# A helical minibinder on the sheet of RPABC3

## The starting interface

The starting design is a 64-residue minibinder that lays its third and fourth helices across the β-strands and adjoining loops of seed plant RPABC3, a subunit shared by RNA polymerases I, II and III.

Target sequence: MSNIVLFEDIFVVEKIDPDGKKFDKVSRIEAHSQNCDMYMLLDVNSELYPMRVGDKFTMALAHTLNLDGTPDTGYYTPGARKTLADKYEYIMHGKLFKIGDEGSGKSLKAEIYVSYGGLLMMLKGDPSYVSHFELDQRLFLLMRKL

Starting binder sequence: SYSKEEAVELLEELQEEGITDKEEFVRILEENGFEESIAETFYDMVRNGNDPETAVDRLLSFLQ

The predicted pose of the binder on its target:
């Protein structure tokens, strides 16, 4: 079975709306992961998934929700089987639109940028954790508070 | 890069003209120098209820 989860770690919210701007129904969170030392800037729907400084959550990125790894067909099947989404509380679907980097030499960090229907994410860290992502790749972001 | 005011005015103009088709919206933004992915992001934000000023603020503040 192929591994459908492309990245997963536990994050801790460090700041909400770090640039001081507040947007209606959207919170911009700044978070760091505990195992991979990743930095994340992420827009969340604050009506559906309110976040607080200090919240811990699991975040995963996957290319499909089908547990057998098959592509999402877009068709509804009555008697729906379980999907990866059943393990999480908050799911967004989006497209990776930019790959970048920061720093140089031993401090080089790689960045990926994803838009989930206009809710933005930047994920930055050691290139080994993000080197397998590609431009225009479709991704599911999945979150569950701990 | 475009100023915040120029981007807002363009999005307001497209709303006033009733441009709701994604391909047409994106094409007009590309003709004004926006990358396709940026134009698509603006489209998604506006279609999800963000007014033009909010959409521009959200995107520009993120890409700084």
């Amino acid at each position: 079975m192929s591994n459908i989860v492309l990245f997963e770690d536990i994050f801790v919210v460090e700041k909400i709306d770090p640039d001081g701007k507040k947007f209606d129904k959207v919170s911009r969170i700044e978070a760091h992961s505990q195992n991979c030392d990743m930095y994340m800037l992420l827009d969340v729907n604050s009506e559906l998934y309110p976040m607080r400084v200090g919240d811990k959550f699991t975040m995963a990125l996957a290319h499909t929700l089908n547990l057998d790894g098959t592509p999402d067909t877009g068709y509804y099947t009555p008697g729906a089987r379980k999907t990866l989404a059943d393990k999480y509380e908050y799911i967004m679907h989006g497209k990776l639109f930019k790959i970048g980097d920061e720093g140089s030499g031993k401090s080089l960090k790689a960045e990926i940028y994803v838009s989930y229907g206009g809710l933005l994410m930047m994920l930055k860290g050691d290139p080994s954790y993000v080197s397998h992502f590609e431009l225009d790749q479709r991704l599911f972001l999945l979150m569950r508070k701990l | 890069s475009y100023s915040k005011e120029e981007a807002v005015e363009l999005l307001e103009e497209l709303q006033e003209e009733g441009i709701t088709d994604k391909e047409e919206f994106v094409r007009i933004l590309e003709e004004n120098g926006f990358e396709e992915s940026i134009a698509e992001t603006f489209y998604d934000m506006v279609r999800n209820g963000n007014d033009p000023e909010t959409a521009v603020d959200r995107l520009l503040s993120f890409l700084q």

On binder helix 4, F62 rests in a largely hydrophobic patch formed by target R28, L41, Y113, L120, M121 and M122. Nearby, binder S61 hydrogen-bonds to target R28, while D57 and R58 of the binder form salt bridges with target K21 and D43, respectively. Helix 3 stretches from target F97 and K95 to the target loop containing G117 and G118.

Every structure and binding outcome described here comes from computation rather than experiment. Each design makes one or more swaps in the parent, the best binder so far, and these are carried forward only if the design improves on it.

## The hydrophobic patch and the helix 3 face

Design 1 introduces F62R and is predicted to bind far more weakly. The parent's aromatic ring lies against target L41, Y113, L120 and their neighbours, whereas the variant cannot be placed reliably on the target. Burying a charge among these side chains, close to the positive target R28, is probably too costly.

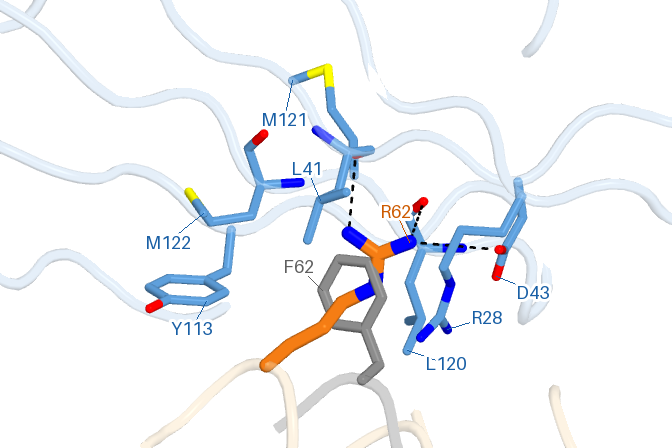
F62R near target R28, L41, Y113 and L120, with the old side chain in gray, the new one in orange and target residues in blue. In every panel, a dashed line is a polar contact in that particular model; the text counts only contacts that most of the models share.

With D44K in design 2, predicted affinity decreases. The aspartate rests against target G117, but the lysine only grazes G117 and G118. A new hydrogen bond from binder S37 to the backbone of target F97 does not compensate, suggesting that a short side chain fits better beside the glycine loop.

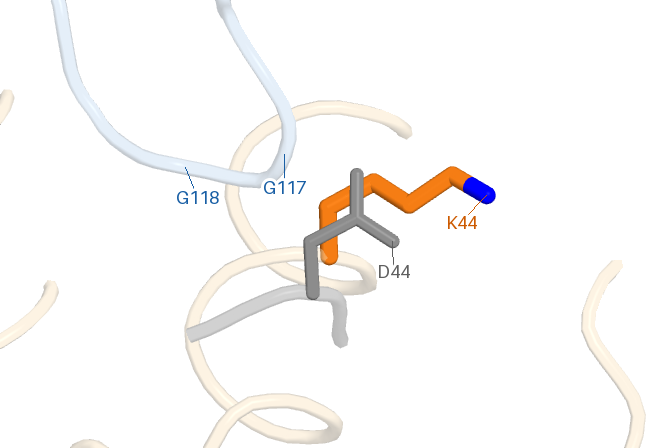
D44K beside target G117 and G118.

Design 3, carrying E40P, underperforms in silico. The salt bridge to target K95 disappears and proline makes no lasting contact, although binder T41 gains a hydrogen bond to target S115. Either the lost charge pair or proline's tendency to distort a helix could be responsible.

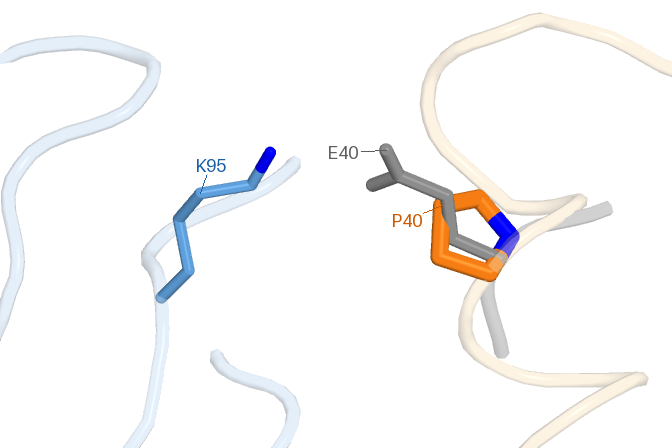
E40P beside target K95.

Design 4 makes the swap S37G and is predicted to bind more tightly, becoming the parent. Serine sits against target F97, which glycine only brushes, and binder L59 now reaches target L120. Removing the side chain may let the helices settle more closely onto the sheet.

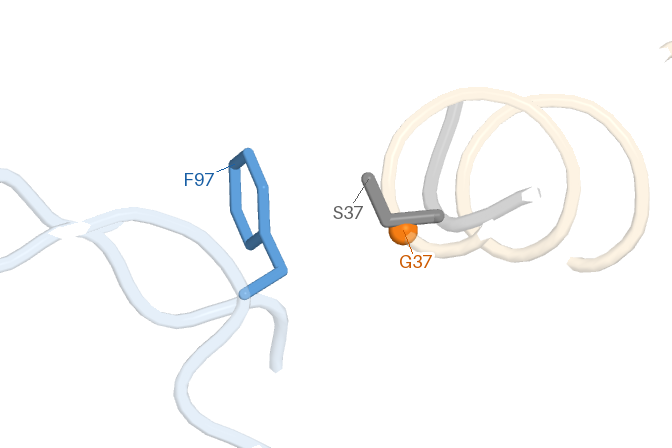
S37G beside target F97.

## Helix 4 and the central sheet

Design 5 combines N48L, L59R, F62G and L63V, and is far inferior by the score. No dependable binding mode emerges. In the parent, N48 hydrogen-bonds to the backbone of target G117, while the other swapped residues cover the patch around target Y113 and L120. Stripping away the ring at binder position 62 and placing a charge at 59 are plausible causes, though neither is isolated.

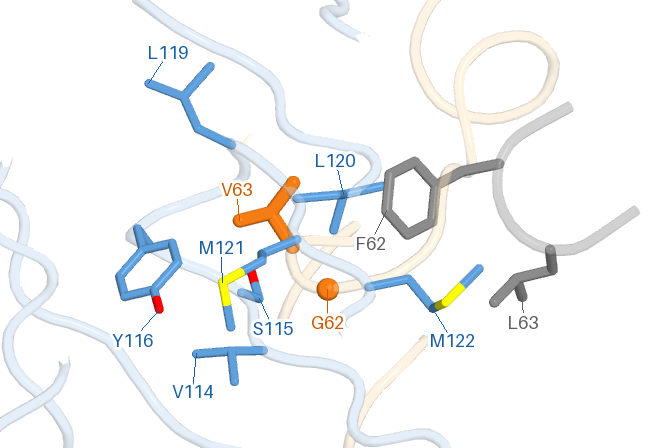
F62G and L63V near target L120, M121 and M122, with the variant laid onto the earlier design's pose.

Design 6 pairs R58M with F62M, and predicted affinity increases, so both swaps are kept. Binder M62 touches the same patch as the phenylalanine. M58 retains its contact with target F23 and its backbone hydrogen bond to target R28. It gives up the salt bridge to target D43 and a hydrogen bond to the target G118 backbone, but no longer holds a positive charge beside R28. Relief of that repulsion or more adaptable packing in the patch could explain the gain.

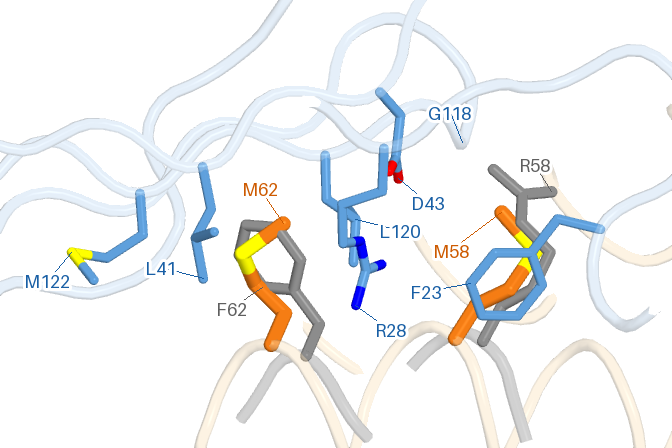
R58M and F62M among target F23, R28, L41, D43 and L120.

Design 7 brings together S3D, T41A, M45L and T54D; it outperforms the parent in silico and replaces it. Binder position 41 moves its contact from target S115 to F97, and L45 keeps methionine's place against target G118 and L120. Binder D54 has less contact with target F23 than threonine does, and position 3 remains outside the interface.

The surrounding changes are mixed. Binder E35 gains a salt bridge to target K98, but binder K22 and E40 approach like charges at target K95 and D136, and binder N48 loses its hydrogen bond. A better nonpolar fit along helix 3 is a reasonable inference, although no single swap can take the credit.

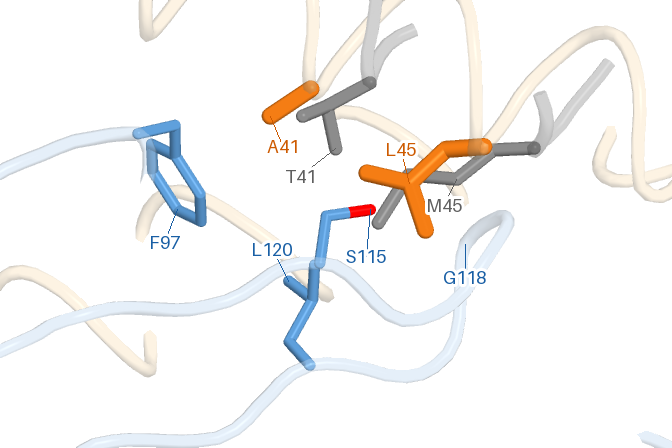
T41A and M45L near target F97, S115, G118 and L120.

## Around target F23, R28 and L120

Design 8 carries Q15R and M58R, and predicted affinity is about unchanged. Binder position 15 has no stable contact with either side chain. Arginine at 58 recovers the salt bridge to target D43 along with the unfavorable proximity to target R28, and these effects may cancel.

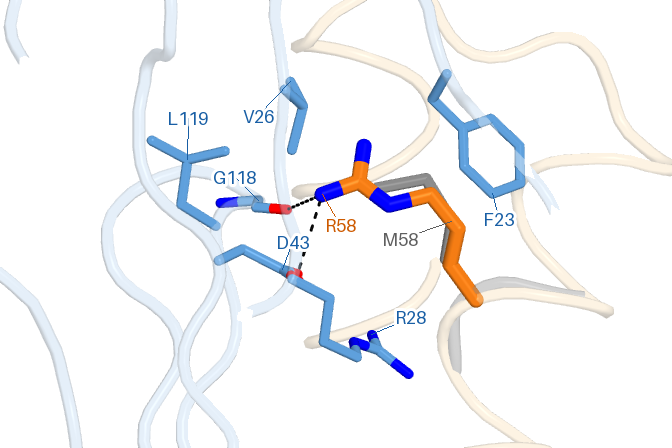
M58R near target F23, R28 and D43.

Design 9 tests M58R alone and is level with the parent by the score. The same attraction and repulsion appear, while the contact with target F23 and the backbone hydrogen bond persist. This tolerance hints that F62M matters more than R58M in design 6, though the surrounding sequence now differs.

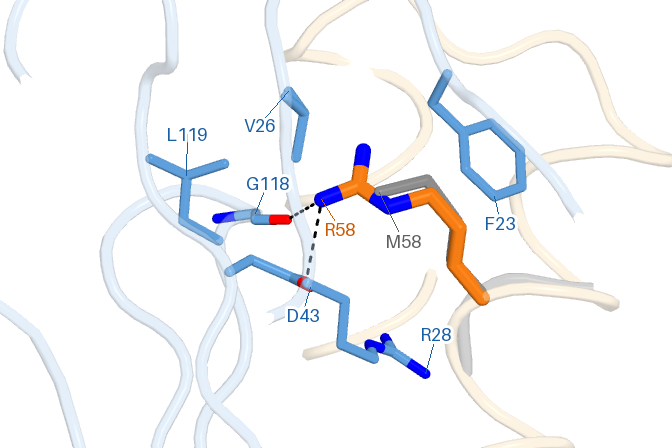
M58R as a single swap, with target F23, V26, R28 and D43.

Design 10, with I38M, L45Y, D57W and M58V, is predicted to bind far worse. Its position on the target is uncertain. In the parent, I38 meets target F97, L45 meets target G118 and L120, and both D57 and M58 meet target F23, with D57 also pairing with target K21. The large aromatics may crowd the interface, and valine is a poorer helix former than methionine, but these effects cannot be separated.

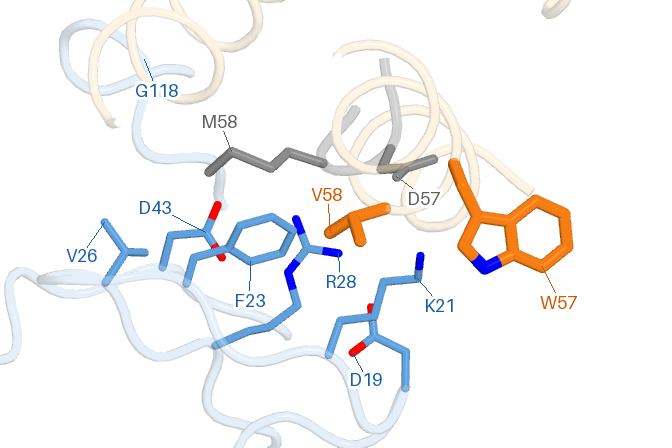
D57W and M58V near target K21, F23 and R28.

Design 11 introduces G37Y, D57Q, L59Y and Q64Y, and predicted affinity decreases sharply. No convincing complex forms. Tyrosines replace both the glycine beside target F97 and the leucine lying against target F97 and L120, where there may be little spare room. Glutamine at binder position 57 also cannot keep the salt bridge to target K21, while the parent's Q64 has no regular contact to lose.

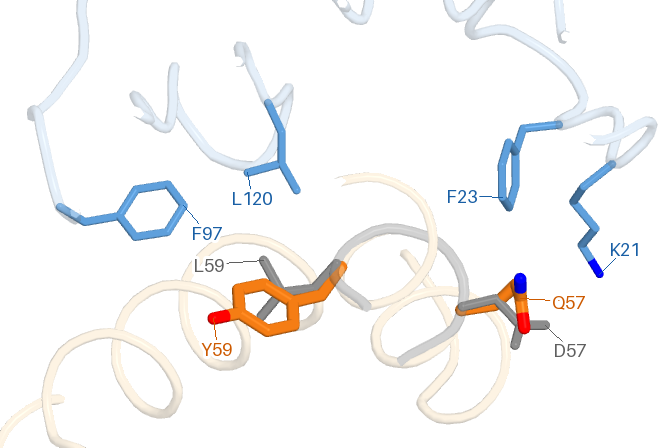
D57Q and L59Y near target K21, F23, F97 and L120.

With M62L alone, design 12 is predicted to bind about as well as the parent. Leucine loses touch with target M121 but covers the rest of the patch. The site thus appears to accept several shapes of sizeable hydrophobic side chain. The parent keeps its methionine.

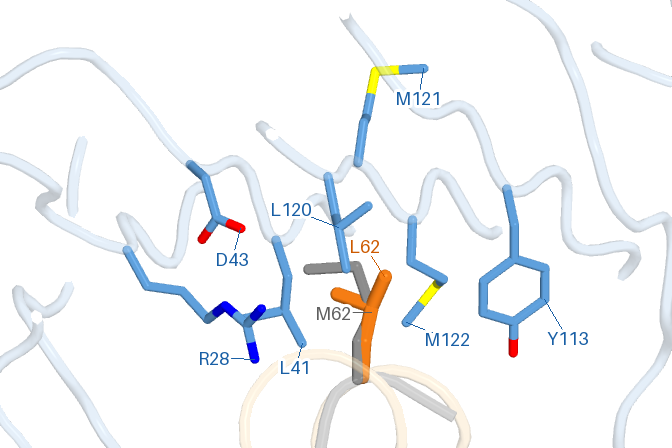
M62L among target L41, Y113, L120, M121 and M122.

## The glycine loop and neighbouring strands

Design 13 combines E40F, A41G, D44N and L45I, and underperforms badly in silico. Binder position 40 trades its salt bridge with target K95 for contact with G117, position 41 leaves target F97, and position 45 moves from target G118 and L120 to F23. Binder N44 hydrogen-bonds to the target G117 backbone, whereas the parent's D44 bonds to target S115. Together these changes suggest that helix 3 has slipped from its seat on the sheet.

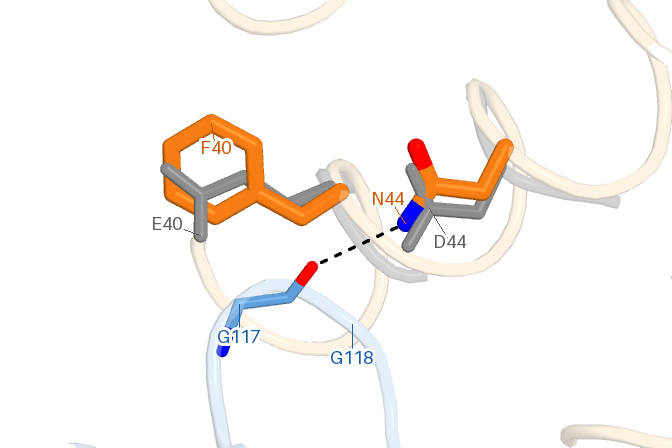
E40F and D44N near target G117 and G118, with the old binder laid onto the new pose.

Design 14 pairs L45D with M62L and is predicted to bind much more weakly. Binder D45 abandons target G118 and L120 and only skims F23. The whole binder shifts, losing the salt bridge from its E35 to target K98 and gaining one from its E36 to target K95. Because M62L alone makes little difference, L45D is the likely cause, presumably because a carboxylate is poorly accommodated against target L120.

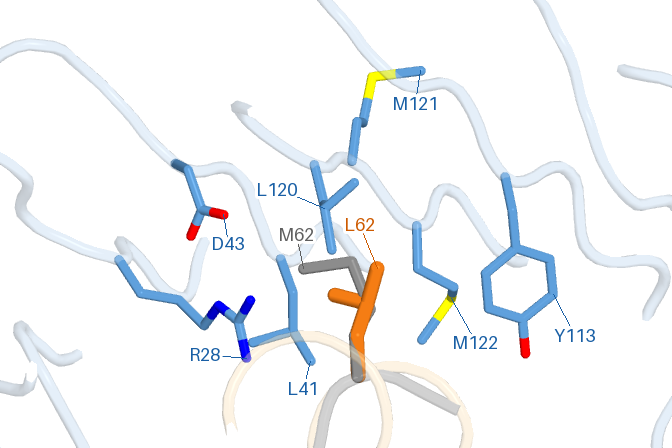
M62L in design 14, with target R28, L41, Y113, L120 and M122.

Design 15 carries G37S, A41I, M58R and M62F, and is inferior by the score. Binder I41 extends beyond target F97 to S115 and L120, F62 covers the usual patch, and R58 adds contact with target V26 without pairing with D43. Binder S37 scarcely reaches target F97, binder I38 loses that ring, and the bridge from binder E35 to target K98 breaks. Extra bulk at 37 and 41 may lift this end of helix 3, consistent with design 4.

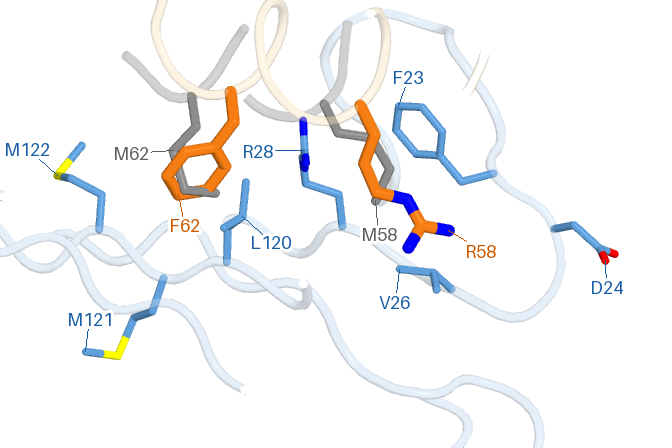
M58R and M62F near target F23, V26, R28 and L120.

## The polar rim and the end of helix 4

Design 16 makes the swaps K4R and E35D, with little change in predicted affinity. Binder position 4 still holds a positive charge near target K21, and the shorter D35 no longer reaches target K98. That peripheral salt bridge appears to contribute little.

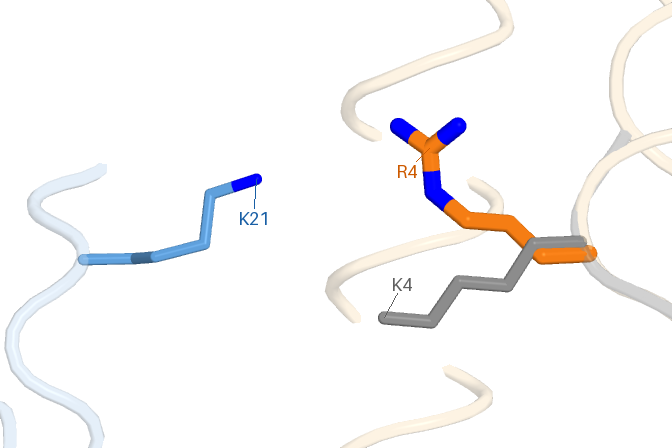
K4R beside target K21.

Design 17, combining R47Q, N48A, M58R and S61G, roughly matches the parent in silico. Binder positions 47 and 48 have little or no target contact before or after. G61 gives up serine's hydrogen bond to target R28, while binder R58 bonds to target D43 and the G118 backbone despite the nearby positive charge. The serine bond is either dispensable or offset by these gains.

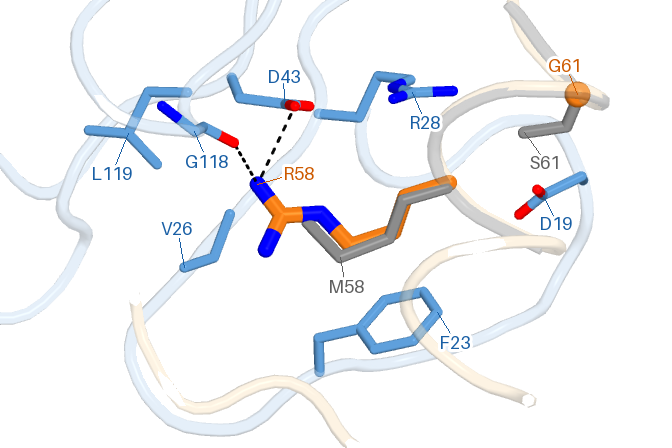
M58R and S61G near target F23, R28, D43 and G118.

In design 18, D57I leaves predicted binding about where it stands. Isoleucine keeps the contact with target F23 but cannot pair with target K21. Binder D54 takes over that salt bridge and binder K4 no longer lies close to the target lysine, which may explain the tolerance.

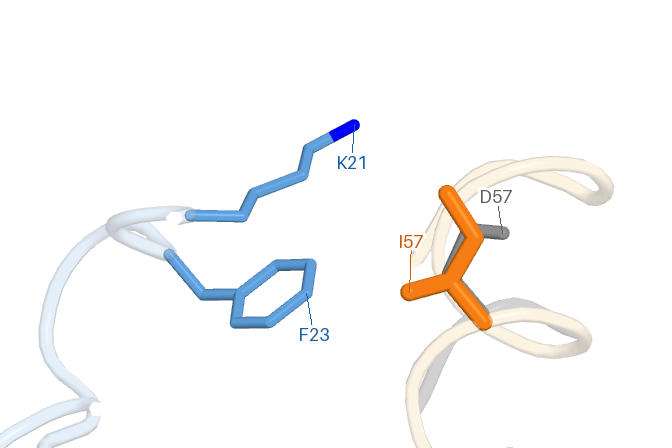
D57I beside target K21 and F23.

Design 19 joins M62I with L63D and is predicted to bind worse. Both binder positions lose contact with target Y113. Binder D63 forms a salt bridge to target K98, but binder E35 loses its own bridge to that lysine. The design seems to surrender hydrophobic cover of the tyrosine while merely exchanging one charge pair for another.

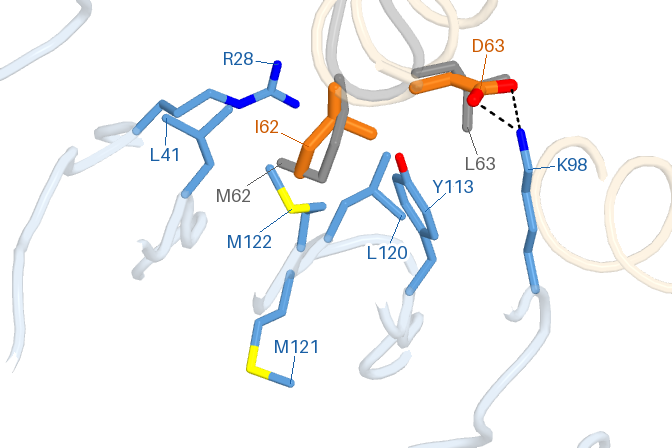
M62I and L63D near target L41, K98, Y113 and L120.

## The interface as a whole

The best binder overall is design 7, which is predicted to bind far more tightly than the starting design and has a confidently modelled interface. It accumulates S37G, then R58M and F62M, then S3D, T41A, M45L and T54D.

Final binder sequence: SYDKEEAVELLEELQEEGITDKEEFVRILEENGFEEGIAEAFYDLVRNGNDPEDAVDMLLSMLQ

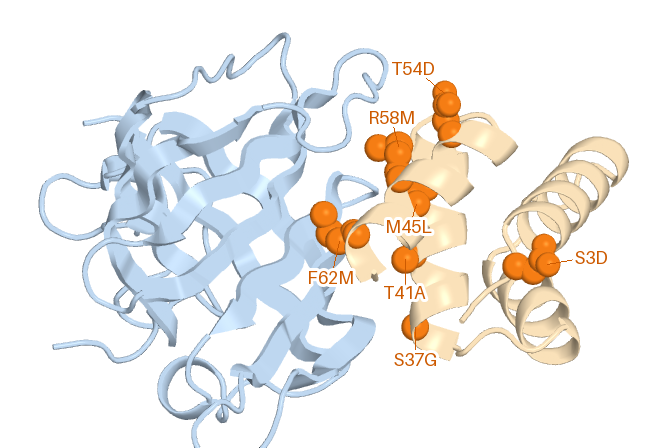
The final complex, with the target in pale blue, the binder in pale orange and side chains that differ from the start as orange spheres.

The predictions favor a binder that covers the target sheet from F97 to L41 with closely fitting nonpolar side chains. Binder position 62 calls for a substantial hydrophobic residue: methionine and leucine perform alike, and phenylalanine also occupies the patch. Leucines at binder positions 45, 59 and 63 extend this cover over target L120, F97 and Y113. Designs that put a charge at any of these positions fare worse, with the clearest evidence at 62 and 45.

Along helix 3, the predictions favor small residues facing target F97, namely glycine at 37 and, less certainly, alanine at 41. They also favor keeping binder E40 opposite target K95 and binder D44 beside the glycine loop. The rim is more permissive, accepting methionine or arginine at binder position 58, aspartate or isoleucine at 57, and the loss of some polar bonds. The changes to avoid are charges in the hydrophobic centre, proline at 40, lysine at 44, and several bulky aromatics added together where the helices already lie close to the target.